# Fitting a nanobody to a Streptomyces acyl carrier protein

The site on this acyl carrier protein poses a mixed chemical problem. Much of it is helical and nonpolar, with leucine, methionine and several alanines, but acidic side chains lie among them. A binder has to cover the greasy surface without stranding a carboxylate, which pays a price for leaving water unless it finds a polar partner.

Target sequence: MTKGQPGGSSGRAAGEEQGTMAGAVYEKLVKILDETFGVEVEMIRAEATLSALELDSLAVAELAAMVQDEFGIKMSSADVGKGSTLAEVAAVIDAKMMSVAVAGS

Starting nanobody (VHH): QVQLVESGGGLVQAGGSLRLSCAASGFTSSNLVMAWYRQAPGKEREWVAAINAGGSITRYADSVKGRFTISRDNAKNTVYLQMNSLKPEDTAVYYCNVIEILSSGSLRQYWGQGTQVTVSA

A model of the two together, with the target as the first chain:
């Protein structure tokens, strides 16, 4: 097992794959869900949809606004919806951050 | 022209109460999510409470649940924050925030100038 497979050495070095940026964004999302919206930590998984976490449209709108401010990106309802998984939201944020950094340089 | 006018801040002893108001005008959409944020010196601005356009759904940060109540008067397009059982750690500049949700799904965000709340021990 690789990172879903403990104990074995794999053909990949841990932490050196391009998941580190998505990991930092994902961890910020987890903090917002836990600390701001009171979602139970054991329910917070990358594959969970926002609706499965019982976030209503108010919470989703507030989440989008917080992400917009935190990361300096522009969000819309198309970027984060109740059917989005946390992994999908993190990936959208990451892509938008990379786009802003390139345009600003 | 969008305007947000905050009022109701001040100095109060711990255990006291204050009511903040924010009058919003100049919006073309009626789908406004209204919220309060606060920022203490040297800290990041943090979300406090929010209310949906219809007033039927509210959410609170854990640190203020049971003490603060958000409400709105849609005839006046005004949001309120009733703050009871105030603690010194509630000391901050409180900001009114409006999220205008357009029919396209785009979010426009607007901030007030802030009102100081100081809670003395």
């Amino acid at each position: 097992m690789t990172k879903g497979q403990p104990g074995g050495s794999s053909g990949r070095a841990a932490g050196e794959e391009q998941g580190t940026m998505a990991g930092a964004v994902y961890e910020k999302l987890v903090k917002i869900l836990d600390e701001t919206f009171g979602v139970e930590v054991e329910m917070i998984r990358a594959e969970a949809t926002l609706s499965a976490l019982e976030l209503d449209s108010l919470a989703v709108a507030e989440l989008a606004a917080m992400v917009q401010d935190e990361f300096g990106i522009k969000m819309s309802s198309a970027d984060v919806g109740k059917g989005s998984t946390l992994a999908e939201v993190a990936a959208v944020i990451d892509a938008k951050m990379m786009s802003v950094a390139v345009a600003g340089s | 022209q969008v305007q947000l006018v905050e009022s109701g801040g001040g100095l109060v002893q711990a255990g006291g109460s204050l009511r903040l108001s924010c009058a919003a005008s100049g919006f073309t959409s009626s789908n406004l999510v209204m919220a309060w944020y606060r920022q203490a010196p040297g800290k990041e601005r943090e979300w406090v409470a929010a209310i949906n356009a219809g007033g039927s759904i509210t959410r609170y940060a854990d640190s203020v649940k049971g003490r603060f109540t958000i409400s709105r008067d849609n005839a006046k397009n005004t949001v309120y924050l009733q703050m009871n059982s105030l603690k010194p750690e509630d000391t901050a500049v409180y900001y009114c925030n409006v999220i205008e949700i357009l029919s396209s799904g785009s979010l426009r965000q607007y901030w007030g100038q802030g009102t100081q709340v100081t809670v003395s021990a």

Residues are numbered sequentially along each chain, not by an antibody scheme. Every structure and ranking here is computed, with nothing measured in an assay.

At the start, the binder's V33, A50, I57 and R59 gather around the target's L58, and R59 also forms a salt bridge with the target's D56. From the binder's framework, Y37 hydrogen-bonds to the target's E62, and W47 lies against the target's T36 and M66. The binder's CDR3 reaches along the helix to the target's D69 and over to a loop at its S77.

Each step makes an edit to the parent sequence, meaning the best design so far, and is ranked against it.

## Step 1: I99->L

I99->L ranks lower than the parent sequence. This CDR3 isoleucine rests on the target's E62 and A65. Leucine is the same size but branches one carbon farther from the backbone. The variant has no reliable pose, so its contacts cannot explain the drop, and the parent sequence stays.

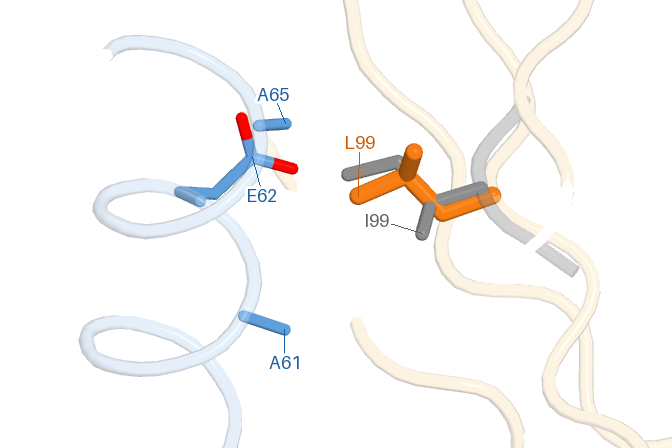
I99->L laid onto the parent's pose, with the old side chain in gray, the new one in orange and the target's A61, E62 and A65 in blue. Throughout, dashed lines are the polar contacts of just the one model drawn; the text follows the consensus of the predictions, so the two can differ.

## Step 2: V33->R

With V33->R in CDR1, the design ranks lower. Valine makes a compact nonpolar contact with the target's L58, whereas the arginine variant cannot be placed with confidence. A long, charged side chain is probably a poor substitute beside that leucine, even with acids nearby. Valine remains.

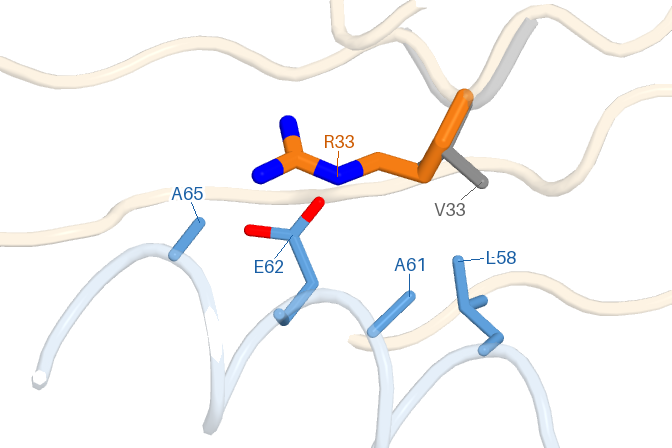
V33->R laid onto the parent's pose, near the target's L58, A61, E62 and A65.

## Step 3: V33->Y

V33->Y also ranks lower and is set aside. Tyrosine is uncharged and could in principle cover the target's L58 as valine does, yet the pose is again uncertain. Both replacements are much larger than valine, which suggests that room is limited here.

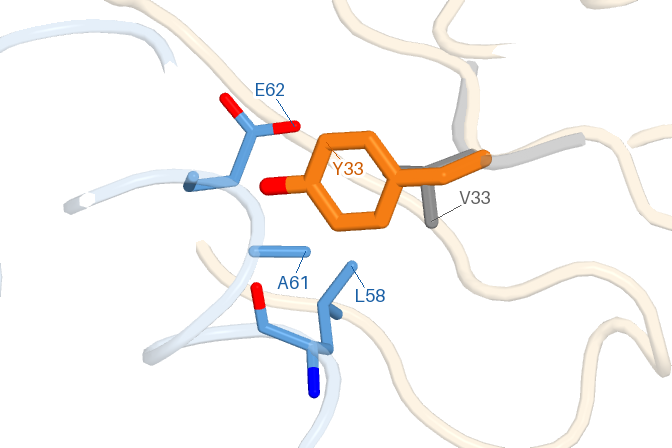
V33->Y laid onto the parent's pose, near the target's L58, A61 and E62.

## Step 4: Q109->R

Q109->R ranks far higher and becomes the parent sequence. The glutamine, in CDR3, hydrogen-bonds to the target's D69. Arginine makes a salt bridge with that aspartate and also lies against it and the target's A65. The gain plausibly draws on both parts of the side chain: a positive tip for the acid, and a long stem to cover the helix.

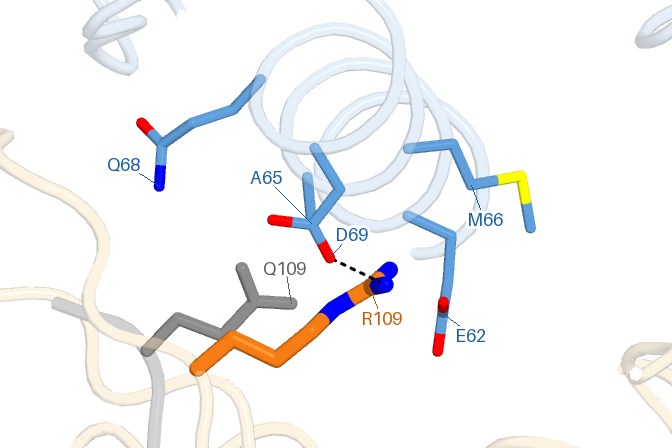
Q109->R beside the target's E62, A65, M66, Q68 and D69.

## Step 5: R59->S

The ranking falls far lower with R59->S. In CDR2, R59 pairs with the target's D56 while resting on its L58 and A59. Serine has neither the charge nor the reach for those jobs, a likely reason that no dependable pose emerges. Arginine is kept.

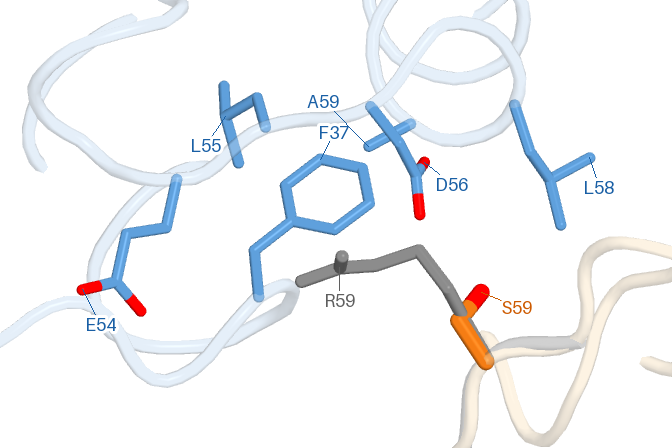
R59->S laid onto the parent's pose, near the target's F37, E54, L55, D56, L58 and A59.

## Step 6: N52->L

N52->L ranks far lower. This CDR2 asparagine only grazes the target's L58, so a leucine might seem a way to add nonpolar contact. Instead the pose becomes uncertain. The small original contact does not account for so large a drop, and the edit is discarded.

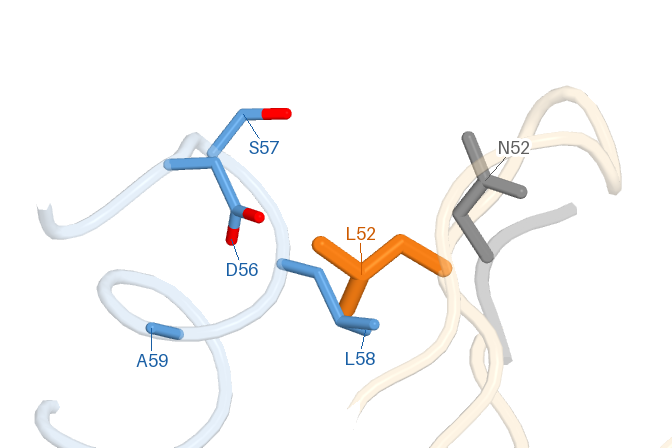
N52->L laid onto the parent's pose, near the target's D56, S57, L58 and A59.

## Step 7: R59->K

R59->K ranks far lower, leaving the parent sequence in place. Lysine preserves the salt bridge to the target's D56 and the contact with its L58, but no longer covers its A59. Positive charge alone appears insufficient. Arginine's broad, flat guanidinium group may fit this surface in a way that lysine's small ammonium tip cannot.

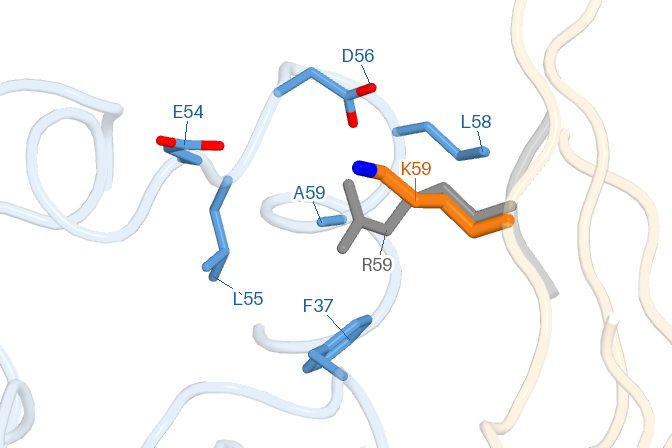
R59->K beside the target's F37, E54, L55, D56, L58 and A59.

## Step 8: G105->Y

Making the CDR3 edit G105->Y gives a design that ranks far lower. Glycine forms a backbone-to-backbone hydrogen bond with the target's S77, and tyrosine keeps it, so that contact does not explain the result. Glycine can adopt backbone angles that strain other residues, and the loop may need this freedom. G105 stays.

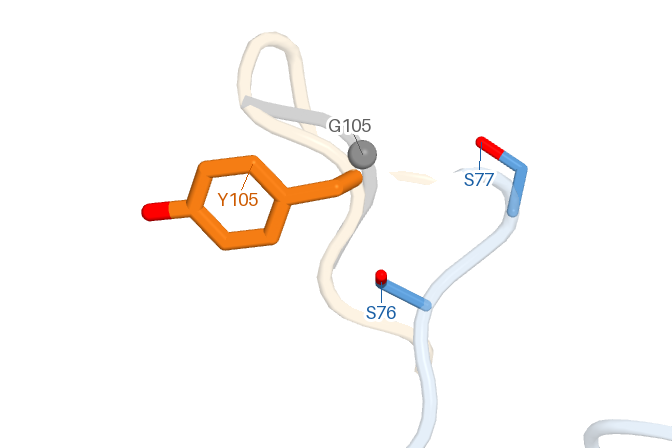
G105->Y next to the target's S76 and S77.

## Step 9: G105->L

G105->L likewise ranks far lower and is dropped. The backbone hydrogen bond to the target's S77 again survives. Since an aliphatic side chain also fares badly, the difficulty may lie in adding bulk to this part of the loop, whatever its chemistry.

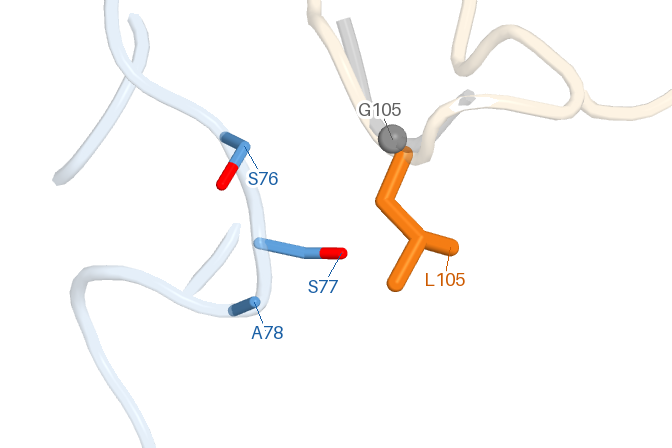
G105->L next to the target's S76, S77 and A78.

## Step 10: L107->T

The L107->T variant ranks far lower. In the current parent sequence, this CDR3 leucine nestles against the target's A64 and M75 and makes a backbone hydrogen bond to its Q68. With threonine there is no trustworthy pose. Being shorter and partly polar, threonine probably cannot fill the same nonpolar space, and leucine is retained.

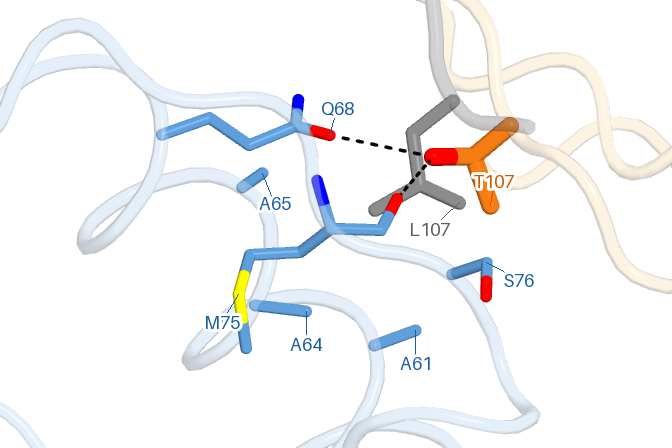
L107->T near the target's A61, A64, A65, Q68, M75 and S76.

## Step 11: N52->S

N52->S ranks lower, though by less than N52->L did. Serine brushes the target's L58 just as asparagine does, so the contacts offer no explanation. With both a smaller polar residue and a nonpolar one losing ground, asparagine may be helping to shape CDR2 itself. It stays.

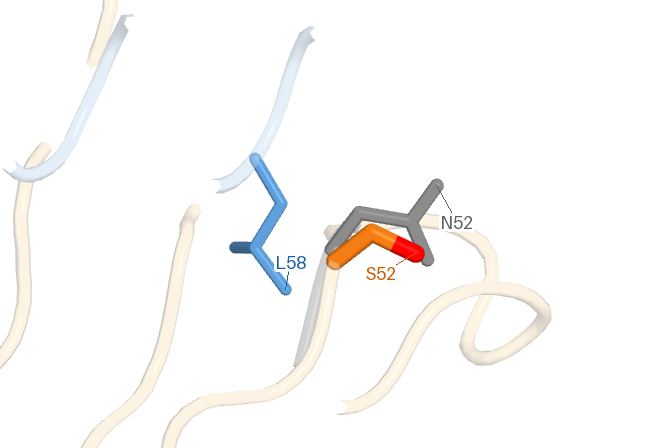
N52->S beside the target's L58.

## Step 12: I51->Y

I51->Y ranks far lower and is not carried forward. The CDR2 isoleucine has only marginal contact with the target's L58, and the tyrosine variant yields no convincing pose. In nanobodies this residue commonly points into the domain, so a bulky ring may disturb the support beneath the loop.

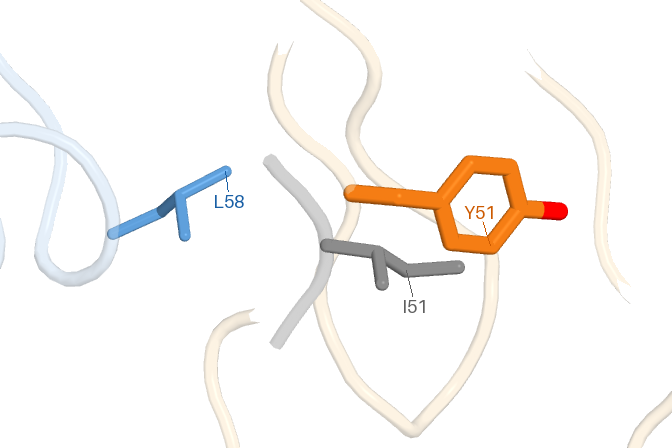
I51->Y with the target's L58.

## Step 13: R109->K

With R109->K, the design ranks far lower. Lysine still touches the target's D69 and forms the salt bridge, but loses contact with its A65. Elsewhere, the binder's N52 settles onto the target's L58, while the binder's Y37 loses its hydrogen bond to E62 and its R59 loses the salt bridge to D56.

Arginine therefore seems to help seat the whole interface, beyond supplying a charge. Neither glutamine nor lysine covers the target's A65, and R109 remains.

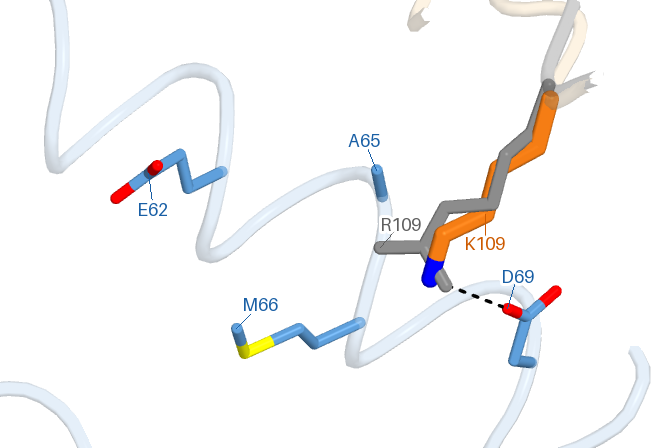
R109->K beside the target's E62, A65, M66 and D69.

## Step 14: I57->L

I57->L ranks higher and joins Q109->R in the parent sequence. Both isomers lie against the target's L58 from CDR2, so no new partner accounts for the gain. Moving the branch point outward may let the binder's leucine fit the target's more closely while keeping the contact nonpolar.

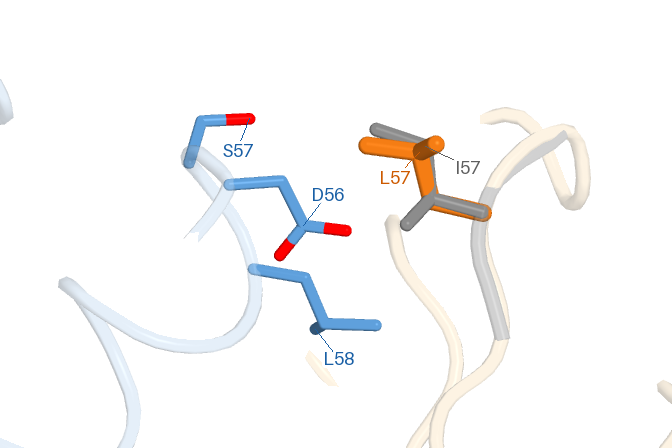
I57->L beside the target's D56, S57 and L58.

## Step 15: R59->S

Repeated with L57 in place, R59->S again ranks far lower and is rejected. Arginine's contacts with the target's D56, L58 and A59 give way to an uncertain pose. The neighboring leucine apparently cannot make up for their loss.

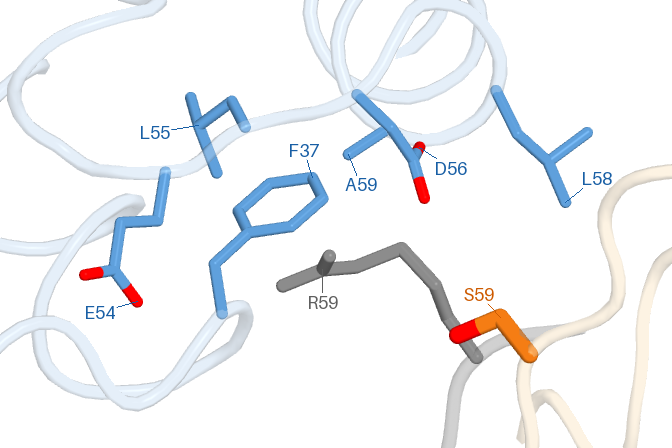
R59->S near the target's F37, E54, L55, D56, L58 and A59.

## Step 16: R59->Y

R59->Y ranks far lower too. The binder adopts a different pose, with the tyrosine against the target's Y26 and A87, away from arginine's partners D56, L58 and A59. Tyrosine offers a flat surface but no positive charge, where lysine offered charge without the flat surface. The site seems to need both, and R59 is kept.

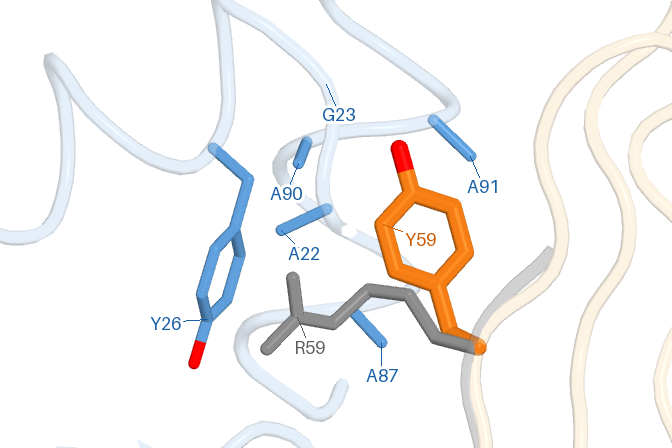
R59->Y with the old binder laid onto the new pose, near the target's A22, G23, Y26, A87, A90 and A91.

## Step 17: G105->H

The G105->H design ranks far lower. The pose shifts, the backbone hydrogen bond to the target's S77 disappears, and histidine merely skims the target's M75, S76 and A78. Tyrosine and leucine kept that bond and still fell, so a shared intolerance of bulk is the simpler inference. Glycine stays.

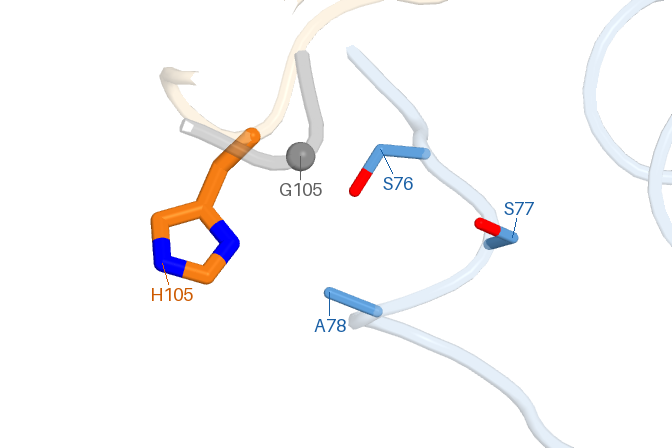
G105->H next to the target's S76, S77 and A78.

## Step 18: I99->L

This time I99->L ranks higher, and it enters the parent sequence. Isoleucine rests on the target's E62 and A65, while leucine rests on its A61 and A65. Trading an acidic neighbor for an alanine plausibly suits a hydrocarbon side chain.

That cannot be the whole story, because the same edit ranked lower in step 1. The binder has since gained R109 and L57, and either or both may position it so that leucine fits. No variant separates their roles. An edit's value can depend on the sequence around it.

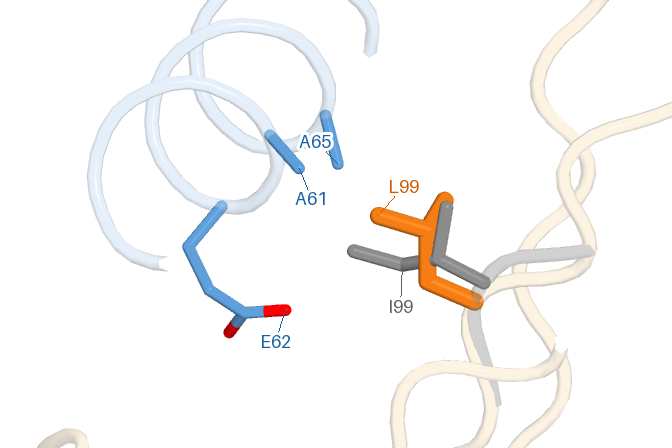
I99->L beside the target's A61, E62 and A65.

## The final design

The best design carries I57->L, I99->L and Q109->R. It ranks far higher than the start and has a confidently predicted interface, though whether it really binds is unknown.

Final sequence: QVQLVESGGGLVQAGGSLRLSCAASGFTSSNLVMAWYRQAPGKEREWVAAINAGGSLTRYADSVKGRFTISRDNAKNTVYLQMNSLKPEDTAVYYCNVLEILSSGSLRRYWGQGTQVTVSA

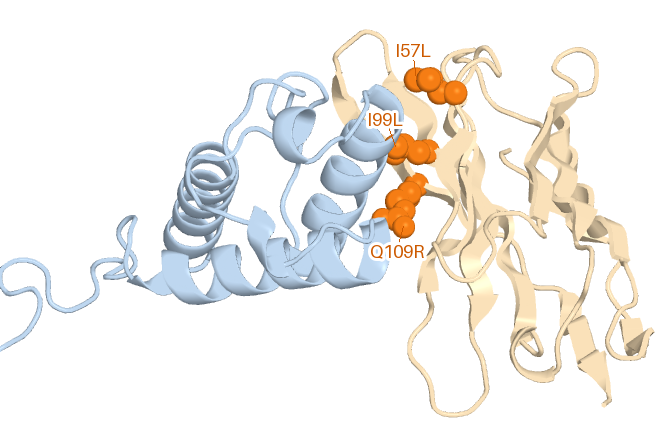
The whole final complex, with the target in pale blue, the binder in pale orange and the side chains that differ from the start as orange spheres.

## What this target wants from a binder

The predictions favor an arginine at each end of the site, where it can pair with an acid and cover nearby nonpolar surface. The binder's R59 serves the target's D56, L58 and A59, and in the final design also hydrogen-bonds to the backbone of the target's E54. The binder's R109 serves the target's D69 and A65. Lysine ranks far lower in both places despite keeping the local salt bridge.

Between these anchors, the favored side chains are aliphatic and modest in size. The binder's V33, A50 and L57 surround the target's L58, and its L107 meets the target's A64 and M75. The binder's L99 covers the target's A61 and A65, but is favored only in the sequence carrying R109 and L57.

The target's central acid, E62, receives hydrogen bonds from the binder's Y37 and W47, and that tryptophan also covers the target's T36 and M66. These framework residues were never edited, so their importance is inferred from contacts alone.

Elsewhere in the binder, the predictions favor keeping G105 against the target's S77, and keeping I51 and N52 even though they hardly touch the target. They argue against bulk at binder positions 33, 51 and 105, a short polar residue at 107, and treating a matching charge as a substitute for arginine's shape.